Editing a nanobody against a Pseudomonas DUF2513 protein

The target is a DUF2513 domain-containing protein from Pseudomonas, possibly just one domain of it, and the binder is a nanobody.

Target sequence: MKRDNKLVFDVLAFIESTDTTYGPTLSEVLQAICSQRGVREGGDAEEVLIDRIIYHLDILETGNLVTQSADDMCDNDPEQIYYQLTWTGHDQLDALRMAGGFR

Starting nanobody: QVQLQESGGGLVQAGGSLRLSCAASGNFFNTLREGWYRQAPGKERELVAGIYSNGSTSYADSVKGRFTISRDNAKNTVYLQMNSLKPEDTAVYYCAVSNIERIGPLELKRYWGQGTQVTVSS

Predicted starting complex, target first:
């Protein structure tokens, strides 16, 4: 699966926009990005997008741009897996805004 | 591993009601969402109603106000209450579950029921 910098931006920006101590849940990230993209709910395009979001969350974590947090008993519960930006994640998001926004 | 069993389909007159049930066996805590889909002959499968693990719901425009999705966590069962049925609602109805599985990385895994026929006569 190829890395998508627009999707990276959308995910990082959504995580930053969340004003909770632990960041958004996996479920909240998936619902937000699918809504922003306007994909048909339940269609094949939505399923493909969800798989891509999950892949990007994994590589953002291995790249130390986000941290994934979960209670040991809830580590596959999409309502109990949380994402926070790291310092480097904030820096990368800021860099993407400057490159993409210019305004 | 999740196995899904639909029930409650059948033949009904226009204006009537049916309640579909989807009993799930297996692990519950990793479910992202559950949904009801339908497929009429010659048409693509479409989402009818969905319910996320946080309780939020969504409906196709064609069924809003007539259909209600609900979940009974104690019975591990998802329901579709279908009211004011129309001939256009005739289709095979499928239950589907999407679970988050951790196999090193996280993975979305989808499970489908066998389908149940709903036929609405005019």
């Amino acid at each position: 699966m190829k890395r998508d910098n627009k999707l990276v931006f959308d995910v990082l920006a959504f995580i930053e926009s969340t004003d909770t101590t632990y960041g958004p849940t996996l479920s909240e990230v998936l619902q937000a990005i699918c809504s922003q993209r306007g994909v048909r709910e339940g269609g094949d395009a939505e399923e493909v997008l969800i798989d891509r979001i999950i892949y990007h969350l994994d590589i953002l974590e291995t790249g130390n741009l986000v941290t994934q947090s979960a209670d040991d008993m809830c580590d596959n519960d999409p309502e109990q897996i949380y994402y926070q930006l790291t310092w480097t994640g904030h820096d990368q998001l800021d860099a993407l805004r400057m490159a993409g926004g210019f305004r | 591993q999740v196995q899904l069993q639909e029930s409650g389909g059948g033949l009904v007159q226009a204006g009537g009601s049916l309640r579909l049930s989807c009993a799930a066996s297996g692990n519950f805590f990793n479910t992202l969402r559950e949904g009801w889909y339908r497929q009429a002959p010659g048409k693509e499968r479409e989402l009818v109603a969905g319910i996320y693990s946080n309780g939020s719901t969504s409906y196709a425009d064609s069924v809003k106000g007539r259909f209600t999705i609900s979940r009974d966590n104690a019975k591990n069962t998802v329901y579709l209450q279908m009211n004011s049925l129309k001939p256009e609602d005739t289709a095979v109805y499928y239950c589907a579950v999407s679970n988050i599985e951790r196999i090193g990385p996280l993975e979305l895994k989808r499970y489908w029921g066998q389908g149940t026929q709903v036929t609405v006569s005019s």

Every structure and ranking here is a computer prediction, and none comes from an experiment. Numbering runs sequentially along each chain and follows no antibody scheme.

The starting design uses all three CDRs. In CDR3, Ile100, Leu106 and Leu108 cover the target's Leu26, Pro78, Ile81 and Ile50, while Arg102 pairs with target Asp75, and Arg110 with target Glu47 and Asp51. CDR1 sets Leu32 against target Ser27, Leu30 and Pro78, and Arg33 against target Glu46. CDR2 rests Tyr52 on target Gln31 and hydrogen bonds to target Gln31, Glu41 and Glu79. Framework residues Tyr37 and Leu47 lean on the target loop around Gly42.

All edits are in the nanobody. Each mutant is built from, and compared with, the best design so far, which I call the template.

1. Asn54Phe in CDR2, with Leu108Val and Arg110Tyr in CDR3, ranks far lower than the starting design. Originally Asn54 makes a backbone hydrogen bond to target Glu79, Leu108 covers target Ile50, and Arg110 forms salt bridges with target Glu47 and Asp51. The mutant cannot be placed reliably on the target. Losing a positive charge beside those acids is a plausible cause, but the edits are not separated.

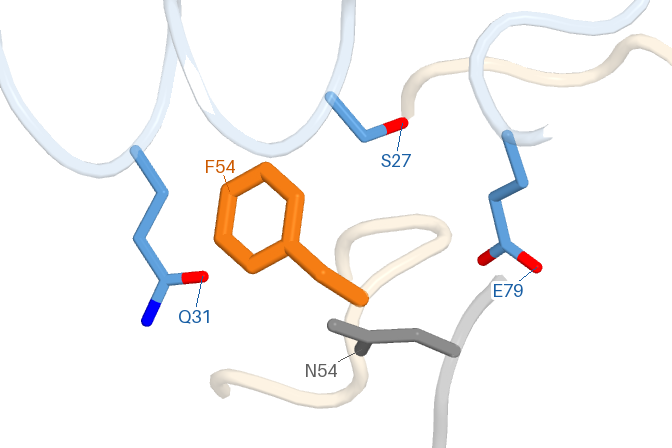
Asn54Phe near target Ser27, Gln31 and Glu79, with the old side chain gray, the new one orange and target residues blue. Each close-up shows one of several predicted models, with close polar atoms joined by dashes; some don't hold up in repeat predictions, and the text doesn't count them.

2. Asn54Ile alone ranks level with the template. The backbone hydrogen bond to target Glu79 gives way to isoleucine packing against target Gln31 and Glu79, and other contacts shift in both directions. The position apparently does not need asparagine, but the edit is not kept.

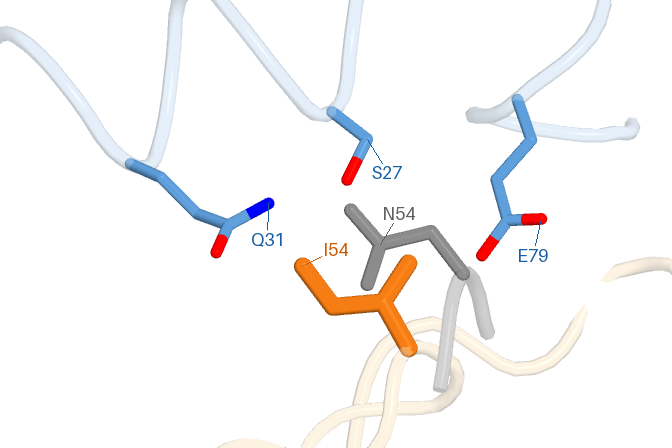
Asn54Ile beside target Ser27, Gln31 and Glu79.

3. Leu106Val, in CDR3, underperforms badly in silico. The leucine lies against Ile81 on a target strand, and with valine no dependable binding pose emerges. Both side chains are hydrophobic, so the likely problem is reach: valine is a carbon smaller and may leave this nonpolar patch poorly filled.

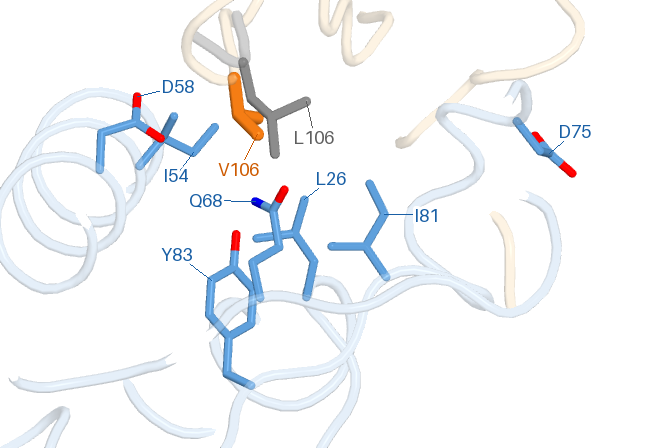
Leu106Val among target Leu26, Ile54, Ile81 and Tyr83.

4. Phe29Glu with Asn30Asp, both in CDR1, scores below the template. Position 29 only grazes the target loop around Asp77 and Pro78 before and after, and Asp30 sits against target Asn76 as the asparagine does. The contacts therefore explain little. My inference is that added negative charge is unwelcome beside a loop carrying Asp75, Asp77 and Glu79.

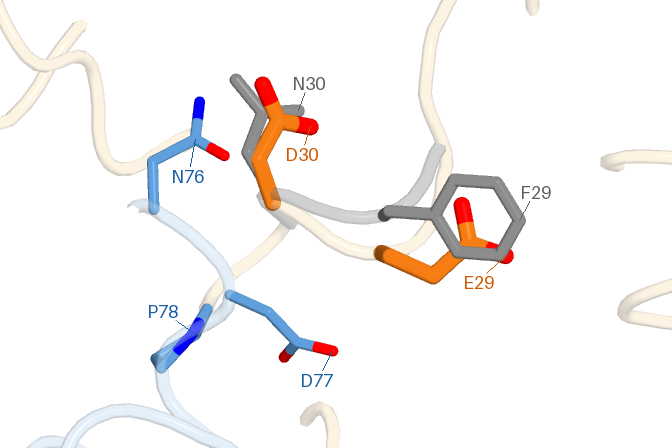
Asn30Asp and Phe29Glu next to target Asn76, Asp77 and Pro78.

5. With Ile100Tyr and Arg102Tyr in CDR3, the mutant is expected to be a much weaker binder. In the template, Ile100 fits against target Leu26 and Pro78, while Arg102 hydrogen bonds to target Gln68 and engages both the backbone and the charge of target Asp75. The mutant's placement is uncertain. Tyrosine cannot replace that salt bridge and may be too bulky at 100, so either edit could be responsible.

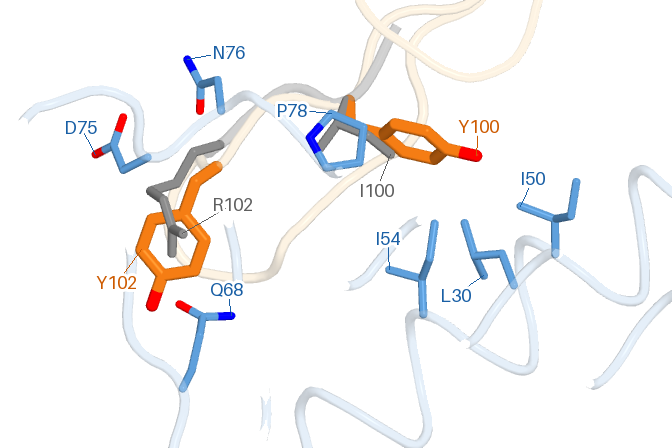
Ile100Tyr and Arg102Tyr with target Gln68, Asp75, Asn76 and Pro78.

6. Leu32Val, in CDR1, ranks neither better nor worse. Valine still touches target Leu30 and Pro78 but falls short of Ser27. Meanwhile, the nanobody's Arg33 takes up a salt bridge with target Glu47 as Arg110 gives one up. A smaller hydrophobic residue seems adequate here, and the template stays as it is.

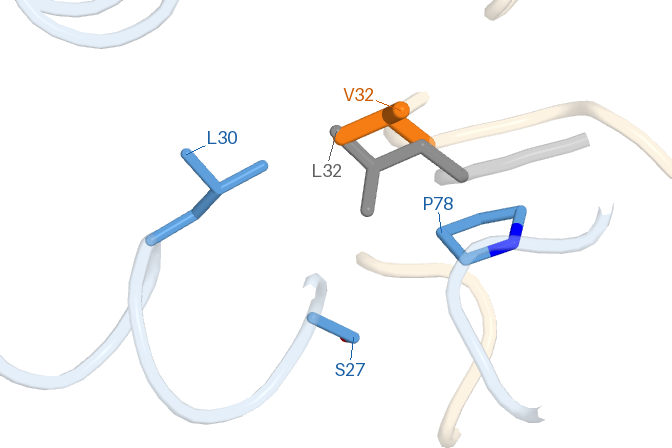
Leu32Val facing target Ser27, Leu30 and Pro78.

7. Arg33His in CDR1 plus Ser53Tyr in CDR2 ranks lower. The edited residues normally supply a salt bridge to target Glu46 and a hydrogen bond to target Glu79, and without them the prediction settles on no trustworthy pose. Histidine is shorter than arginine and mostly neutral, while tyrosine needs much more room than serine. Either could matter.

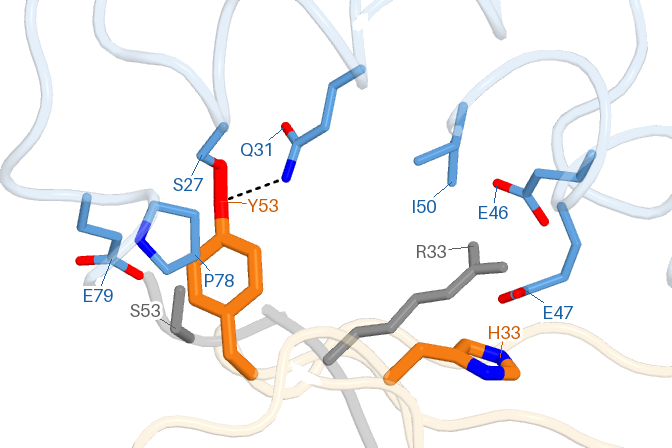
Ser53Tyr and Arg33His with target Glu46, Glu47, Pro78 and Glu79.

8. Thr31Val, Tyr52Gln and Ile100Thr, one in each CDR, together score far below the template. Thr31 merely brushes target Pro78, whereas Tyr52 rests on target Gln31 and Ile100 on target Leu26 and Pro78. The mutant has no convincing docked position. I suspect the smaller, polar replacements at 52 and 100, since they remove established packing, but this mutant cannot isolate them.

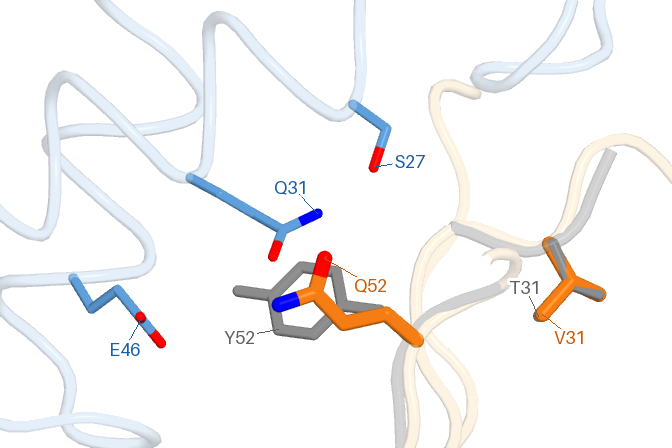
Tyr52Gln and Thr31Val laid onto the template's pose, with target Ser27, Gln31 and Glu46.

9. Leu32Tyr, in CDR1, outperforms the template in silico by a wide margin. Tyrosine keeps the contacts with target Ser27 and Leu30 and trades Pro78 for Gln31, so it lies along a single helix. A broad ring with a polar tip plausibly suits this partly polar surface better than leucine or valine does. The gain comes even though the nanobody's Ser53 and Asn54 loosen their hold on target Glu79. This mutant becomes the template.

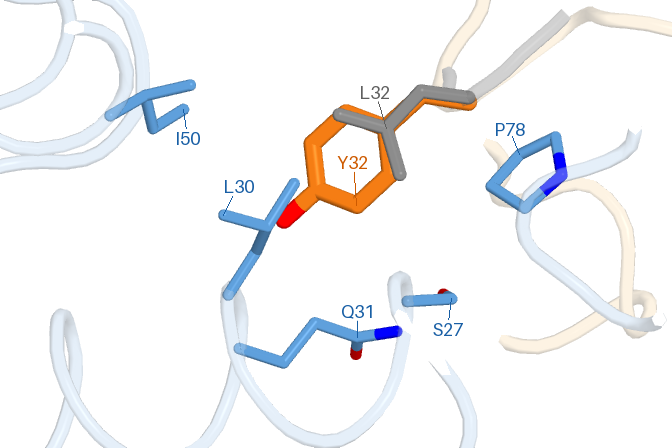
Leu32Tyr with target Ser27, Leu30, Gln31 and Pro78.

10. Asn30Ala in CDR1 and Ser58Asn in CDR2 rank worse than the new template. Alanine retains only a glancing contact with target Asn76. Asn58 keeps the hydrogen bond to target Glu41 and adds packing, and the nanobody's Arg33 and Tyr52 also gain contacts with that glutamate. More contacts evidently need not mean a higher rank, and they leave the drop unexplained.

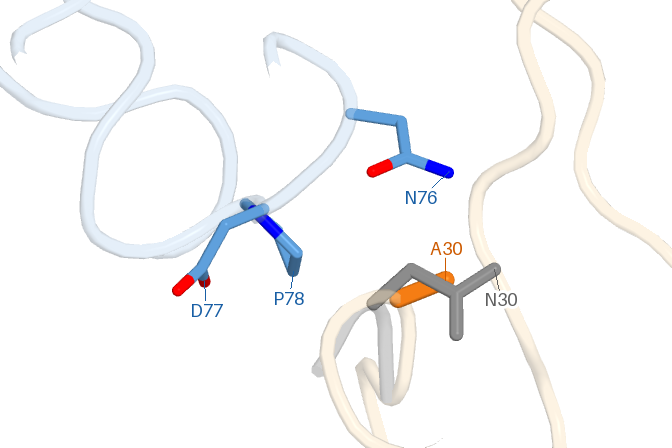
Asn30Ala near target Asn76, Asp77 and Pro78.

11. Ser58Gly in CDR2 with Leu108Val in CDR3 leaves the ranking essentially unchanged. Glycine gives up the hydrogen bond to target Glu41, although the nanobody's Tyr52 now presses against that residue. Valine shifts from target Ile50 to Ile54, one helical turn along. Both edits look tolerable, so Leu108Val is unlikely to explain mutant 1 by itself. Neither is carried forward.

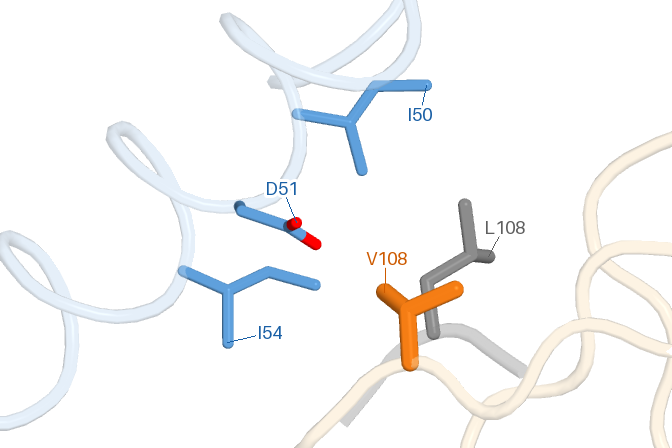
Leu108Val beside target Ile50, Asp51 and Ile54.

12. For Tyr32Asn in CDR1 with Ser58Gln in CDR2, the prediction is a far weaker binder. The template's ring covers target Ser27, Leu30 and Gln31, and its serine bonds to target Glu41. No reliable pose remains after the edits. A small polar side chain probably cannot cover Leu30 as valine, leucine and tyrosine do, though the longer Gln58 may contribute.

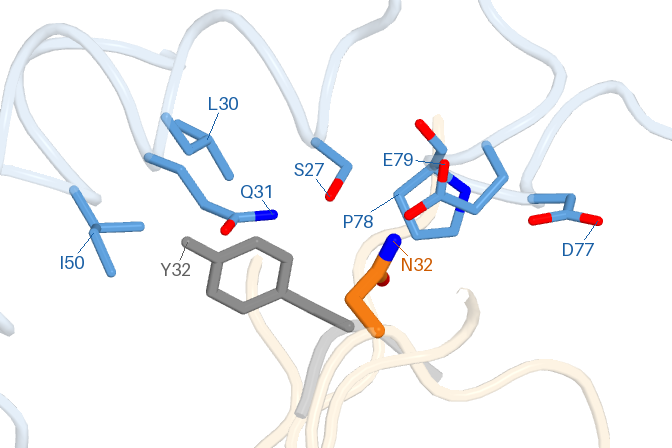
Tyr32Asn laid onto the template's pose, with target Ser27, Leu30 and Gln31.

13. Ser56Ile in CDR2 and Leu106Ile in CDR3 score on a par with the template. Position 56 hardly meets target Gln31 with either residue. Ile106 holds target Ile81 and also reaches Leu26 and Ile54, while the nanobody's Arg102 loses its salt bridge to target Asp75. Isoleucine matches leucine in size, which supports the idea that valine is too small here. The template is retained.

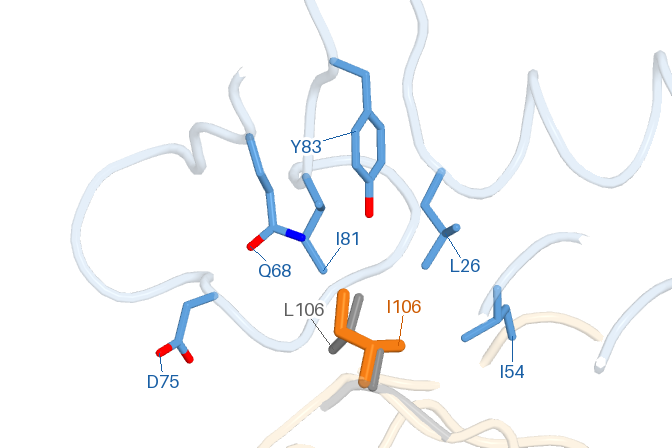
Leu106Ile among target Leu26, Ile54, Asp75 and Ile81.

14. Asn30Gly in CDR1 with Leu108Ile in CDR3 ranks higher. Ile108 spans target Ile50 and Ile54, where leucine and valine each favor just one. Gly30 only skims the target loop, but the nanobody's Ile100 gains a backbone hydrogen bond to Asn76 there, and Arg33 and Tyr52 engage target Glu41. Fuller hydrophobic packing or a more accommodating CDR1 backbone could be the reason. Both edits enter the template.

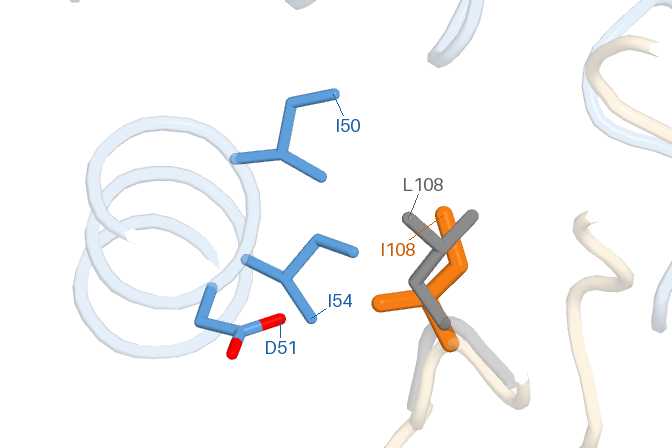
Leu108Ile against target Ile50, Asp51 and Ile54.

15. Tyr52Ala, in CDR2, scores far below this template. By now the tyrosine packs against target Gln31 and Glu41 and hydrogen bonds to the latter, while alanine makes no lasting contact. Farther away, the nanobody's Arg110 loses its salt bridge to target Asp51, and new CDR1 contacts fail to compensate. As a lone edit, this is good evidence that the tyrosine helps seat the modelled binder.

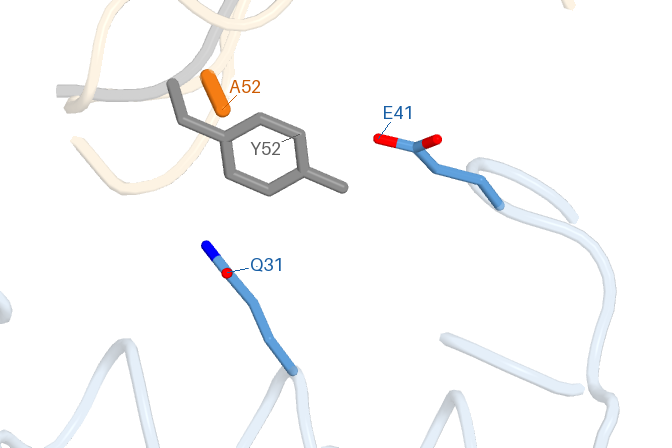
Tyr52Ala with target Gln31 and Glu41.

16. Glu107Ser and Ile108Lys, neighbors in CDR3, underperform in silico. Position 107 goes from no persistent contact to a faint one with target Ile54. Lys108 still touches target Ile50 but leaves Ile54 and forms salt bridges with target Glu47 and Asp51, while the nanobody's Arg110 loses its own bridge to Asp51. The lysine appears to compete for acids already paired, at the expense of hydrophobic cover, though Ser107 is not ruled out.

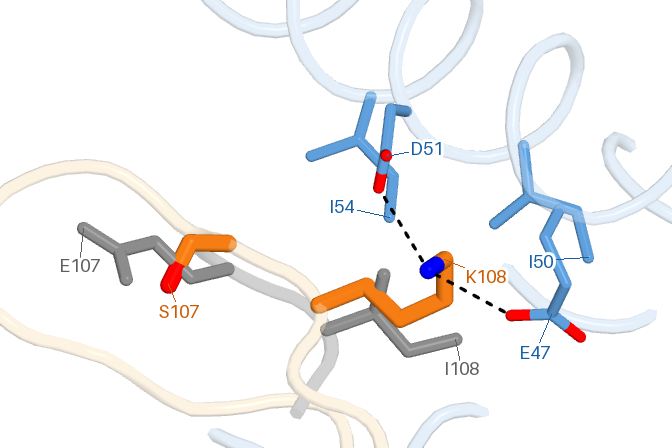
Ile108Lys and Glu107Ser with target Glu47, Ile50, Asp51 and Ile54.

17. Arg33Gln in CDR1 with Ser53Asn in CDR2 ranks much worse. The arginine's salt bridges to target Glu41 and Glu46 disappear, leaving glutamine just grazing target Gly42. Asn53 touches target Glu79 without the serine's hydrogen bond, and the nanobody's Tyr52 and Ser58 lose their bonds to target Glu41. Lost positive charge would fit both this result and mutant 7, but position 53 changes in both as well.

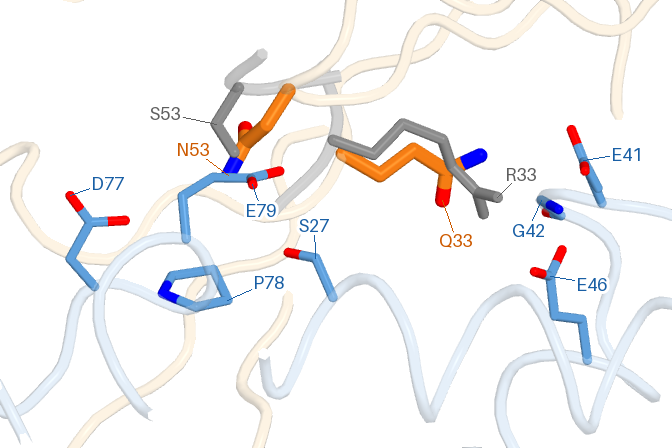
Ser53Asn and Arg33Gln with target Glu41, Gly42, Glu46 and Glu79.

18. Tyr32Asp, Ser58Asn and Leu106Tyr, spread across the three CDRs, rank far lower. The template's residues meet the target's Leu30 helix, Glu41 and Ile81 respectively, and the mutant yields no credible pose. Aspartate puts a charge against a leucine, and tyrosine may overfill the space at 106. Both are reasonable suspects, although blame cannot be assigned to any one of the three.

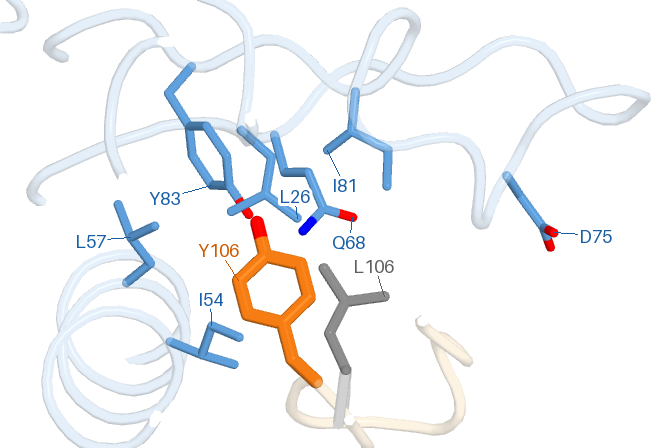
Leu106Tyr laid onto the template's pose, with target Leu26, Ile54, Ile81 and Tyr83.

19. Phe29Ser and Thr31Val in CDR1, with Asn54Ser in CDR2, score above the template. Ser29 hydrogen bonds to target Asn76, which phenylalanine only brushes, and Ser54 restores the backbone hydrogen bond to target Glu79. Val31 stays at the fringe of target Pro78, and the nanobody's Arg33 gives up its bridge to target Glu41. Small polar residues plausibly fit this loop well, but the credit belongs to the set. All three edits are kept.

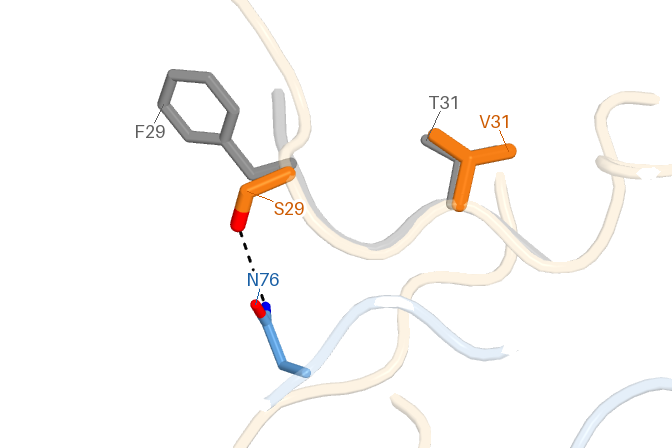
Phe29Ser and Thr31Val near target Asn76.

Mutant 19 is the best design overall. It carries Phe29Ser, Asn30Gly, Thr31Val, Leu32Tyr, Asn54Ser and Leu108Ile, ranks far above the start, and has a confidently predicted interface.

Final nanobody: QVQLQESGGGLVQAGGSLRLSCAASGNFSGVYREGWYRQAPGKERELVAGIYSSGSTSYADSVKGRFTISRDNAKNTVYLQMNSLKPEDTAVYYCAVSNIERIGPLEIKRYWGQGTQVTVSS

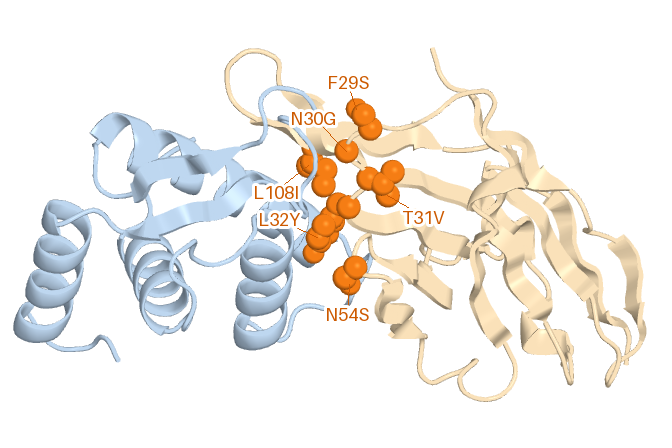
The final complex, with the target pale blue, the nanobody pale orange and side chains that differ from the start as orange spheres.

So what does this target want? The predictions favor hydrophobic packing bordered by positive charge. The clearest single-edit evidence supports the nanobody's Tyr32 along target Ser27, Leu30 and Gln31, Tyr52 between target Gln31 and Glu41, and a leucine-sized aliphatic residue at 106 against target Ile81. Isoleucine appears to suit 100, over target Leu26 and Pro78, and 108, over target Ile50 and Ile54.

Around that packing, the predictions favor keeping Arg33 for target Glu46, Arg102 for target Asp75, and Arg110 for target Glu47 and Asp51, although each is only ever replaced alongside other edits. Serines at 29, 53 and 54 bond to the target's Asn76 and Glu79 in the best design, while 54, 56 and 58 seem to allow some variation.

The changes to avoid, on these predictions, are stripping the ring from 52 and shrinking 106. With less certainty, they also include small polar residues at 32 or 100, acids at 29 and 30, a lysine at 108, and any loss of the arginines that face the target's acids.